Tuning an antibody against a CENP-V/GFA domain protein

The surface this antibody Fv covered was a patchwork of short helices, strand segments and loops, with exposed glutamates beside a proline-rich stretch. It belonged to a CENP-V/GFA domain-containing protein from Pseudomonadota. Nothing here was measured: the structures were computed, and each mutation's effect was inferred from how a model rated the predicted interface.

Target sequence: MHKIQCQCGKLQGHIEDKGLSSRVICYCADCQAFARYLERADKVLDAHGGTEILQVAQPRIKFTQGAEHLAIMRLSEKGLFRWYSSCCNTPLGNTLSNPKLSFIGLIHSSLDASRIEQDFGNKIAKVNVASATGTPKPEQTGLMGTILRFIGMIISARISGRYKRSPLFTQAGEPVAPVTVLSREQRKTLKYGDGRGQAAQK

Starting antibody: VH: EVQLVESGGGLVQPGGSLRLSCAASGYTIYHHYIHWVRQAPGKGLEWVGYNFLKLGDTNYNEKFKGRFTISSDKSKNTAYLQMNSLRAEDTAVYYCSRAENRWLLGYWGQGTLVTVSS VL: DIQMTQSPSSLSASVGDRVTITCRASQAISNYLAWYQQKPGKAPKLLIYSASRLVTGVPSRFSGSGSGTDFTLTISSLQPEDFATYYCQEAGTNTITFGQGTKVEIK

Predicted starting complex, target first:
């Protein structure tokens, strides 16, 4: 089992051993904005604005304590659910809003860096590289394998009914915490700079 | 260690004003919904409103809108409840609370008593 | 504005008893309901969130159930430290409404 823990230790859990997984670095503007929203960009983003993510099916996750600290935001009405621990603002992961599409992209800030390679391998895809910062930009790698494993984990959880065992959604399909949605203006500030409006958007 | 300490309660005459403070330590209030909840002696809990400084989001129980104002000061890490036009029925212990998420009130101060009496 | 109605308003019980408290919302609130315990002279303490999920450290004798409009808090075997007033609270709208409270007293 691989440990999940927020920075302050109040939220704890683990990832159960069996199932498909993908290690991915995502450079998209939304992942960067989420790290900035929590003021954790310096600990989460790499030198090119990438977020290291472990994709697994949601039913593999078990929280053992502190699940009352789970909080959710969305950058927009149609964006991913962005999960974090409210006790210390540790980014945890990203999901779709549909509980039947039962994956989570777990963010490395909550995972055990000393064991991640042993538990999930050393191959890490790089995706959404057009939004990366700095030069030279990383090259996209491993996209097709990531997509196939993503489809496989969603289909497997859906057909088996295991998606209903997710710790993130109720049996009725509602998230376990209320969702905070940013305004368009707040989202622009986080994706494109400090929010001085037009000057920050270039 | 998360702490909230209310202050500024006391005796005030009807029609008067009072500002309560909620000093936070162990965390930065900027990232959290800070709620005010009151409880009249021997009565139940009554929600007053909240402020979420990060998004500039403030909302009130309609009962208090116009008389009570909730604000926060990031630099002082302190939330405030300004109460105007006080009435005898505003006599209560006033709590501030930090929400775990938007509405889940997991951390509470010890409260400060406001007595409105002539 | 949502009204939250608790029943009973008070009850007397002995240590070891099974206690059930109900809360009804005037309109559907999905699973966004919390339960609080308050002892005299103390601030409320959060027990249950999302209708049925226990806060870490809350004894397993406490349980919550329900969705939509009708919700229940159950204490399976009442202990001396459980004599208190219990409040439900709707969560997930722009406002918060508490139930009027249920006082659980020693028989």
């Amino acid at each position: 089992m691989h440990k999940i823990q927020c920075q302050c230790g109040k939220l704890q859990g683990h990832i159960e051993d069996k199932g498909l997984s993908s290690r991915v670095i995502c450079y998209c503007a939304d992942c960067q904005a989420f790290a900035r929203y929590l003021e954790r960009a310096d600990k989460v983003l790499d030198a090119h604005g990438g977020t290291e993510i472990l994709q697994v099916a949601q039913p593999r996750i078990k929280f053992t304590q502190g699940a009352e600290h789970l909080a959710i935001m969305r950058l927009s009405e149609k964006g991913l659910f962005r999960w974090y621990s409210s006790c210390c603002n540790t980014p945890l992961g990203n999901t779709l809003s549909n509980p039947k599409l039962s994956f989570i992209g777990l963010i490395h800030s909550s995972l055990d860096a000393s064991r991640i390679e042993q538990d999930f391998g050393n191959k890490i895809a790089k995706v959404n590289v057009a939004s990366a910062t700095g030069t030279p930009k990383p090259e996209q790698t491993g996209l097709m394998g990531t997509i196939l494993r993503f489809i496989g984990m969603i289909i497997s959880a859906r057909i088996s009914g295991r998606y209903k065992r997710s710790p993130l959604f109720t049996q009725a399909g509602e998230p376990v915490a209320p969702v905070t949605v940013l305004s368009r203006e707040q989202r622009k500030t986080l994706k494109y700079g400090d929010g001085r409006g037009q000057a920050a958007q270039k | 260690e998360v702490q909230l300490v209310e202050s500024g309660g006391g005796l005030v005459q009807p029609g008067g004003s009072l500002r309560l403070s909620c000093a936070a330590s162990g965390y930065t209030i900027y990232h959290h919904y800070i709620h005010w909840v009151r409880q009249a002696p021997g009565k139940g809990l009554e929600w007053v409103g909240y402020n979420f400084l990060k998004l500039g989001d403030t909302n009130y129980n309609e009962k208090f809108k116009g008389r009570f104002t909730i604000s926060s000061d990031k630099s002082k890490n302190t939330a405030y409840l300004q109460m105007n036009s006080l009435r005898a029925e505003d006599t209560a212990v006033y709590y501030c609370s930090r929400a775990e998420n938007r509405w889940l009130l997991g951390y509470w101060g010890q409260g400060t008593l406001v007595t409105v009496s002539s | 504005d949502i009204q939250m109605t608790q029943s009973p308003s008070s009850l007397s019980a002995s240590v070891g008893d099974r206690v059930t408290i109900t809360c009804r919302a005037s309109q559907a609130i999905s699973n966004y309901l919390a339960w609080y315990q308050q002892k005299p002279g103390k601030a409320p303490k959060l027990l249950i969130y999302s209708a049925s999920r226990l806060v870490t450290g809350v004894p397993s004798r406490f349980s919550g159930s329900g969705s939509g409009t009708d919700f229940t808090l159950t204490i399976s075997s009442l202990q001396p430290e459980d004599f208190a007033t219990y409040y439900c609270q709707e969560a997930g709208t722009n406002t918060i409404t508490f139930g009027q409270g249920t006082k659980v007293e020693i028989k």

Numbering runs sequentially along each chain. Antibody residues carry a VH or VL label, and all others belong to the target. Each round was built on, and compared with, the current lead, the best design up to that point.

Round 1 tried VH F52->E, replacing a CDR-H2 phenylalanine that grazed target Y37. Predicted binding was weaker, so the starting design stayed. The glutamate found no steady partner, and VH H31 lost its hydrogen bond to N89. A charge probably suited the space beside Y37 less well than an aromatic ring.

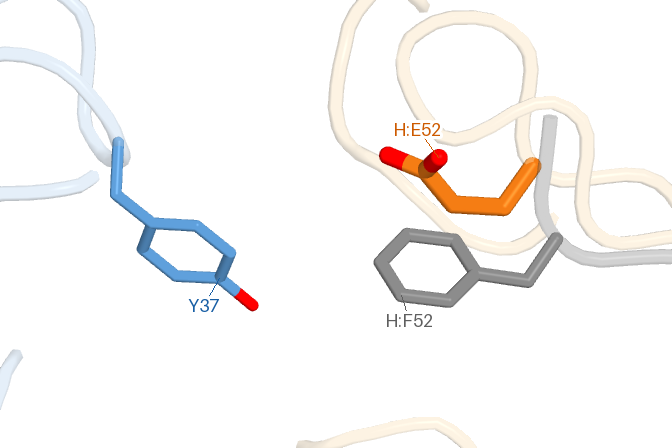
VH F52->E near target Y37, with the old side chain gray, the new one orange and the target blue. Each close-up shows one of several predicted models, with close polar atoms joined by dashes; the text follows the consensus of the predictions, so the two can differ.

In round 2, VL N31->S shortened a CDR-L1 residue that rested against T170. This design was predicted to bind better and became the current lead. The serine hydrogen bonded to E174 through both backbone and side chain, while neighboring VL Y32 gained contacts with A177. A small hydroxyl seemed a good match for that glutamate.

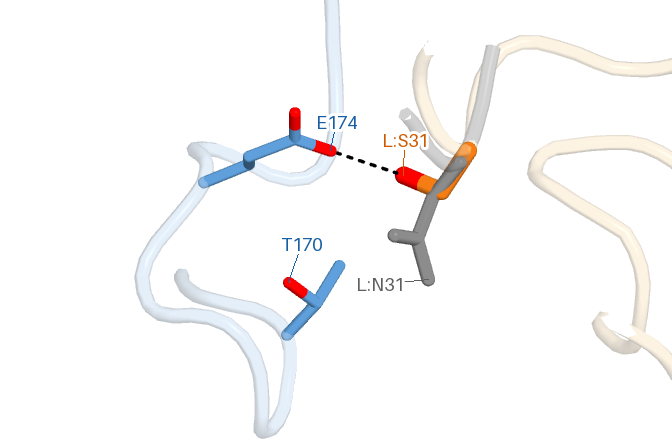
VL N31->S with target T170 and E174.

Round 3 made VH G106->Y in CDR-H3, where the glycine had no lasting target contact. Predicted binding was stronger, and the mutation was kept. The ring lay against E68 and H69, and VH E100 gained a hydrogen bond to the C87 backbone. The tyrosine may have filled a gap and steadied the loop.

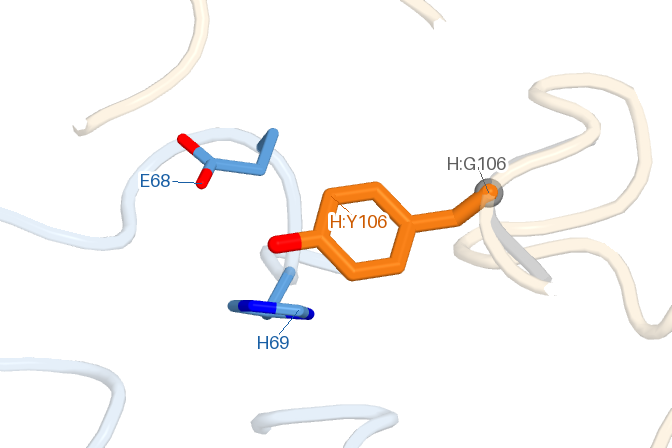
VH G106->Y with target E68 and H69.

Round 4 tested VL T56->F. This CDR-L2 threonine touched Q65 and hydrogen bonded to E68 and the G66 backbone. Predicted binding was essentially unchanged, and the threonine stayed. Phenylalanine kept the Q65 contact and the bond from its own backbone to E68, suggesting that the other hydrogen bonds were dispensable.

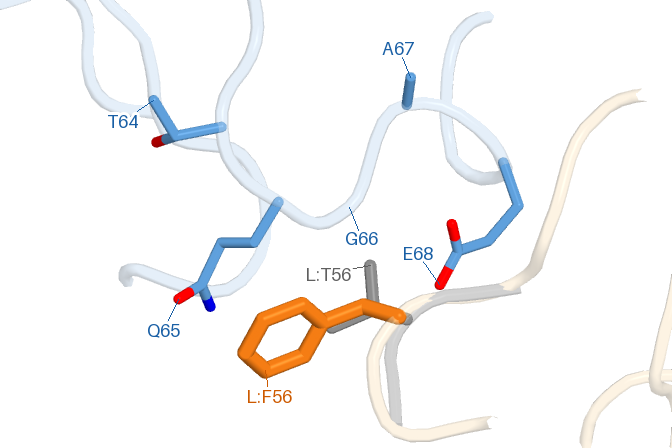
VL T56->F beside target residues T64 through E68.

Round 5 combined VH R98->Y/VH L104->Y/VL Y32->F. In CDR-H3, the arginine skimmed S86 and C87, and the leucine skimmed E68. The CDR-L1 tyrosine lay on A177 and P178 and bonded to the P175 and A177 backbones. The trio was predicted to bind far worse and was dropped. VH Y104 reached P178, but VL F32, lacking a hydroxyl, lost both bonds and most of its packing. That was a plausible cause, though the other mutations could have contributed.

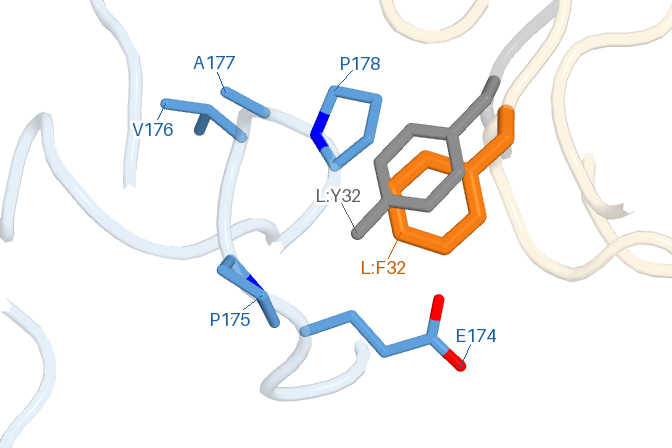
VL Y32->F beside target residues E174 through P178.

Round 6 introduced VL T95->H at a CDR-L3 position without steady target contact. Predicted binding hardly moved, and the current lead stood. The histidine also made no contact, which probably explained the indifference.

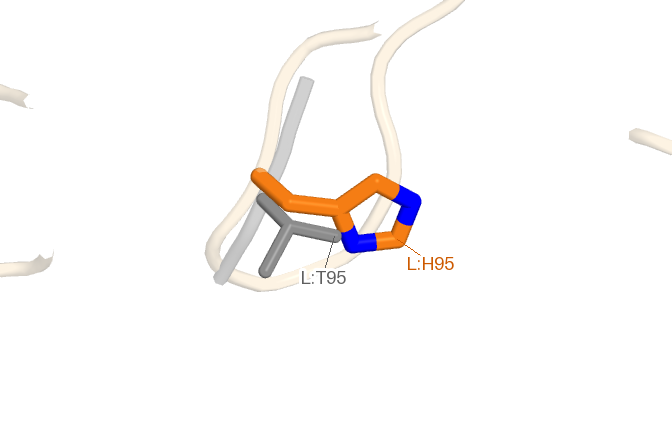
VL T95->H, with no target residue close enough to draw.

Round 7, VH Y106->L, replaced the ring lying on E68 and H69. The variant was predicted to bind about as well, and tyrosine was retained. Leucine only brushed those residues, so the advantage over glycine may have come from bulk or loop shape more than aromatic packing.

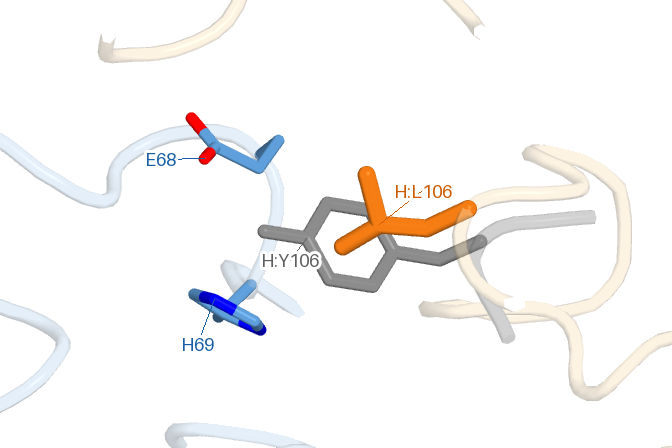
VH Y106->L with target E68 and H69.

Round 8 brought VH Y33->K/VH F52->W/VH L104->F, one mutation in each heavy-chain CDR. The old residues lightly touched T180, Y37 and E68, respectively. Predicted binding was much weaker, and none was kept. The tryptophan leaned on T180, the lysine made no steady contact, and the phenylalanine grazed P178. These modest contact changes did not explain so large a drop.

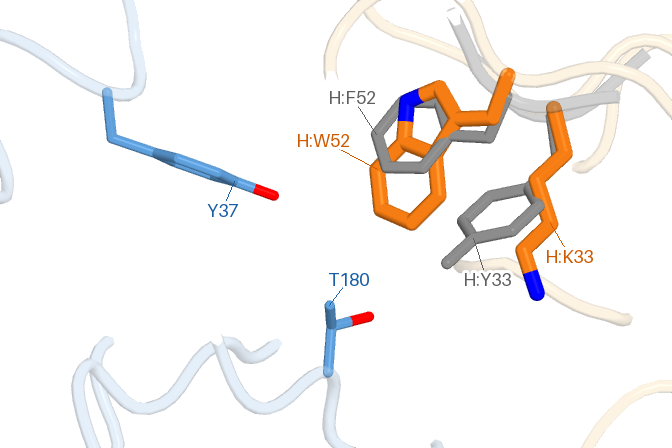
VH F52->W/VH Y33->K with target Y37 and T180.

Round 9 tried VH N101->G/VL S30->G/VL A91->L. The CDR-H3 asparagine bonded to the E68 and L70 backbones and sat against A71, A177 and P178. The CDR-L1 serine brushed E174, and the CDR-L3 alanine had no steady partner. Together they gave stronger predicted binding, and all three entered the current lead. VH G101 bonded through its backbone to S86, VL L91 covered P178, and VL G30 still only brushed E174. Elsewhere, VH H31 shifted from E39 to Y37. Glycine may have let the loop settle while leucine supplied a nonpolar partner for the proline, but the credit belonged to the set.

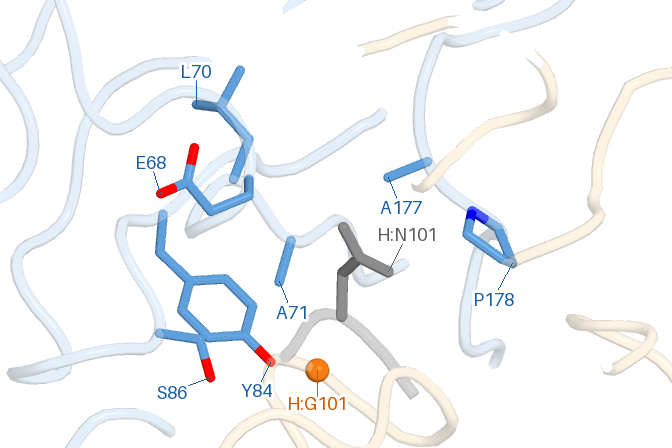
VH N101->G with target residues including A71, S86 and P178.

Round 10 applied VH R98->L/VL S31->L/VL L54->D. By then the arginine bonded to the C87 backbone. The serine held E174, and the CDR-L2 leucine skimmed E68. This combination was predicted to bind much worse and was discarded. VH L98 lost contact, VL L31 traded the E174 bonds for packing on T170, and VL D54 sat near acidic E68. Lost hydrogen bonds and charge repulsion were both possible causes.

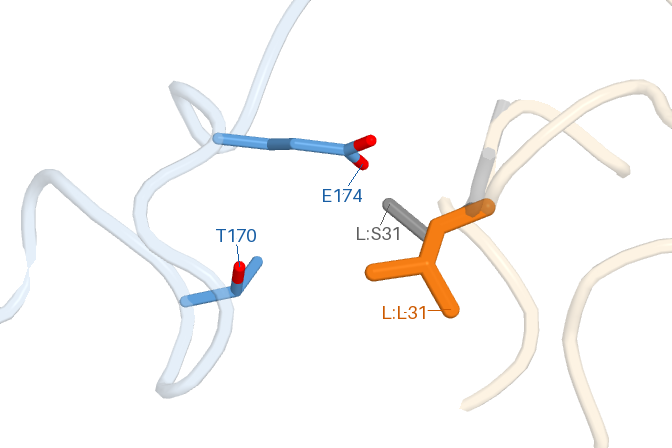
VL S31->L with target T170 and E174.

Round 11 was VH R102->T/VH Y106->V/VL S50->L. The CDR-H3 arginine grazed T180, the tyrosine rested on E68 and H69, and the CDR-L2 serine bonded to the V176 backbone. Predicted binding was far weaker, leaving the current lead in place. The threonine made only glancing contacts, the valine had none, and the leucine packed against T170 and V176 without the hydrogen bond. Since leucine had been tolerated at VH 106, lost packing there seemed an incomplete explanation.

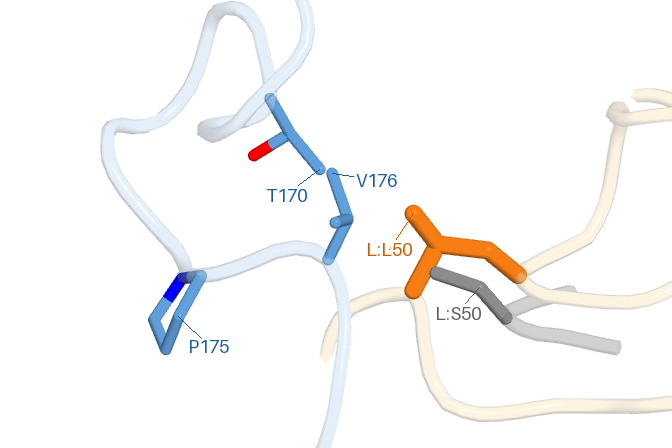
VL S50->L with target T170, P175 and V176.

In round 12 came VH Y30->W/VH Y33->V/VH L104->G. The two CDR-H1 tyrosines lay against E39 and grazed T180, respectively, while the leucine skimmed E68. The result was predicted to bind far worse and was set aside. Tryptophan hydrogen bonded to E39, but neither smaller residue held any contact. Removing two large side chains may have left the loops poorly supported.

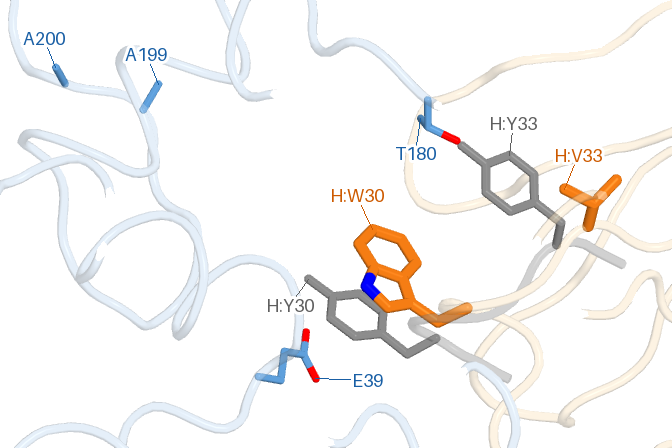
VH Y30->W/VH Y33->V with target residues including E39 and T180.

Round 13 tested VH R98->S/VH E100->I/VL Y32->L. The arginine bonded to the C87 backbone, and the CDR-H3 glutamate to H69, S86 and that same backbone. The tyrosine covered E174, A177 and P178 and bonded to the P175 backbone. Predicted binding became much weaker, and the set was rejected. The serine lost contact, the isoleucine merely packed against E68 and H69, and the leucine just brushed E174. Stripping out so many polar contacts together probably drove the decline.

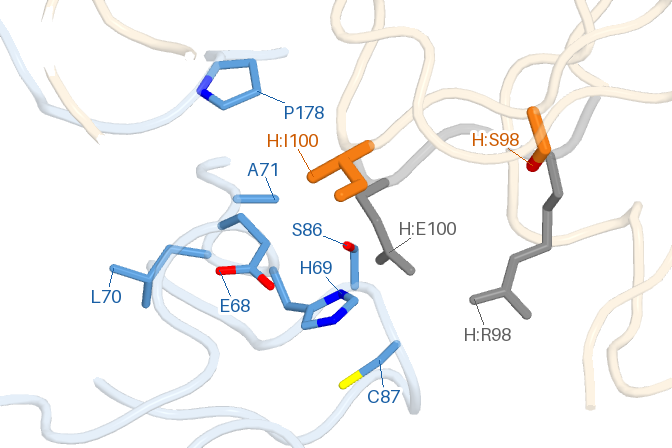
VH E100->I/VH R98->S with target residues including H69, S86 and C87.

Round 14 made VH T58->I at a CDR-H2 position with no steady target partner. Predicted binding was similar, so the threonine remained. Isoleucine found no partner either. VH H31 moved from Y37 and L38 back toward E39, suggesting that this shift, also seen in rounds 10 through 13, mattered little by itself.

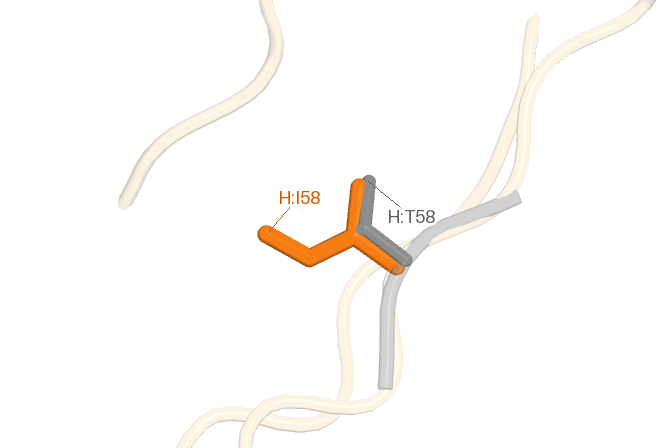
VH T58->I, with no target residue within drawing range.

Round 15, VH T28->S, trimmed a CDR-H1 residue that made no lasting target contact. The variant was predicted to bind about equally well and was not adopted. Serine likewise stayed clear of the target, so the missing methyl probably had little to affect.

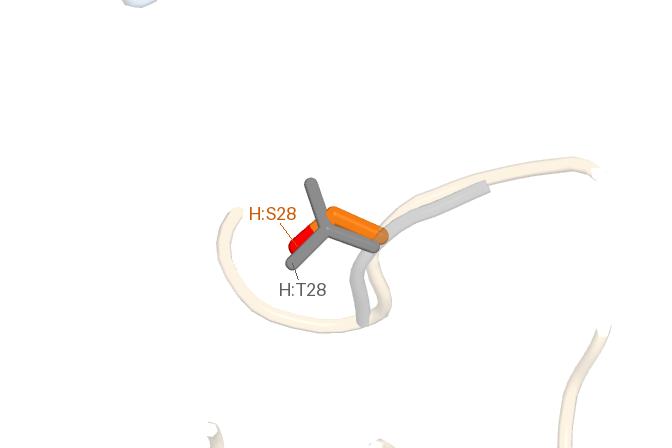
VH T28->S, with no target residue near enough to show.

Round 16 combined VH Y30->E/VL Y49->R/VL L91->A. The VH tyrosine rested on E39 and the leucine on P178, while the VL framework tyrosine lay against A67 and E68 and bonded to the E68 backbone. Predicted binding was far weaker, and the current lead held. Arginine kept the packing and bonded to the A67 and V176 backbones, but the glutamate and alanine made no steady contacts. Losing the leucine's hold on P178 and placing an acid near E39 may both have hurt.

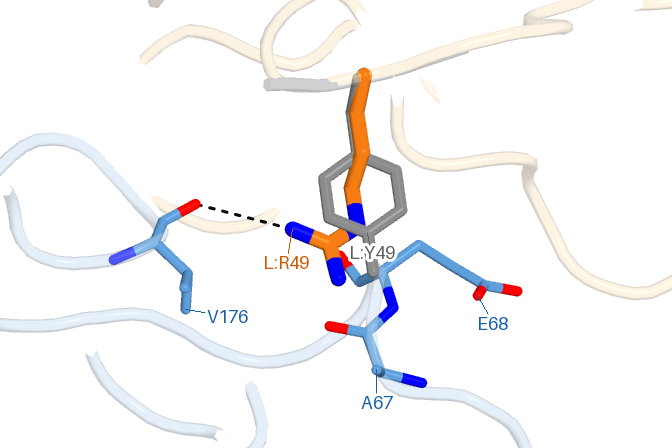
VL Y49->R with target A67, E68 and V176.

Round 17 tried VH G101->I, replacing the glycine whose backbone bonded to S86. The design was predicted to bind much worse, and glycine stayed. Isoleucine packed against A71, A177 and P178, much as asparagine had, but the S86 bond disappeared. A branched side chain probably kept the loop from taking the shape that bond required.

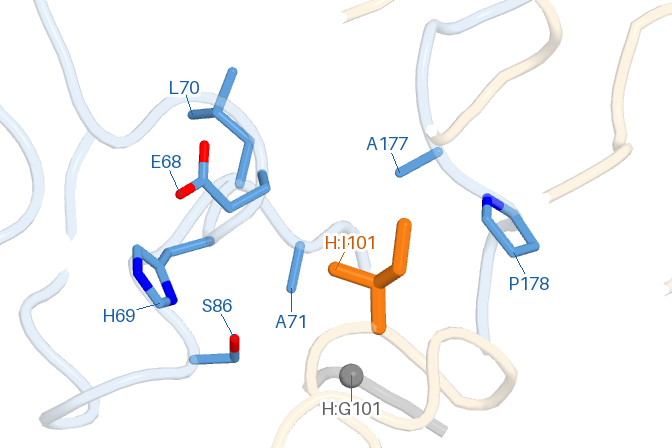
VH G101->I with target residues including A71, S86 and P178.

The best design overall came from round 9 and carried VH N101->G/VH G106->Y/VL S30->G/VL N31->S/VL A91->L. It was predicted to bind far better than the starting antibody, with a confidently modelled interface.

Final antibody: VH: EVQLVESGGGLVQPGGSLRLSCAASGYTIYHHYIHWVRQAPGKGLEWVGYNFLKLGDTNYNEKFKGRFTISSDKSKNTAYLQMNSLRAEDTAVYYCSRAEGRWLLYYWGQGTLVTVSS VL: DIQMTQSPSSLSASVGDRVTITCRASQAIGSYLAWYQQKPGKAPKLLIYSASRLVTGVPSRFSGSGSGTDFTLTISSLQPEDFATYYCQELGTNTITFGQGTKVEIK

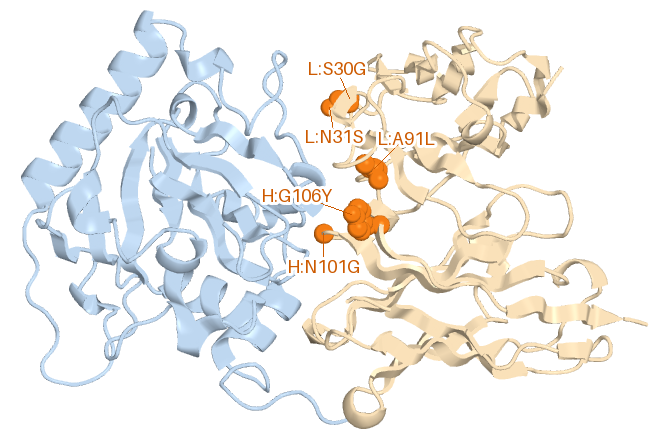
The final complex, with the target pale blue, the antibody pale orange and the mutated side chains as orange spheres.

Against this target, the predictions favored a polar CDR-H3 grip on H69, S86 and C87, supplied by VH R98, VH E100 and the backbone of VH G101. Single mutations supported glycine over isoleucine at VH 101, tyrosine or leucine at VH 106 near E68 and H69, serine at VL 31 facing E174, and phenylalanine over glutamate at VH 52 beside Y37.

Along the proline-rich loop, the favored design placed hydroxyls from VL Y32 and VL S50 on exposed backbone and nonpolar VL L91 on P178. VL Y49 covered A67 and E68, while VH Y30, VH H31 and positively charged VH K54 engaged the Y37 to E39 patch. The evidence for these residues, and for VH R98 and VH E100, came only from modelled contacts or combined mutations. VH 28, VH 58, VL 56 and VL 95 each tolerated the one substitution tried.

The predictions argued against bulk at VH 101 and, less firmly, against adding acids near the target's glutamates or trading hydrogen bonds at VL 31, VL 32, VL 50 and VH 100 for purely nonpolar side chains.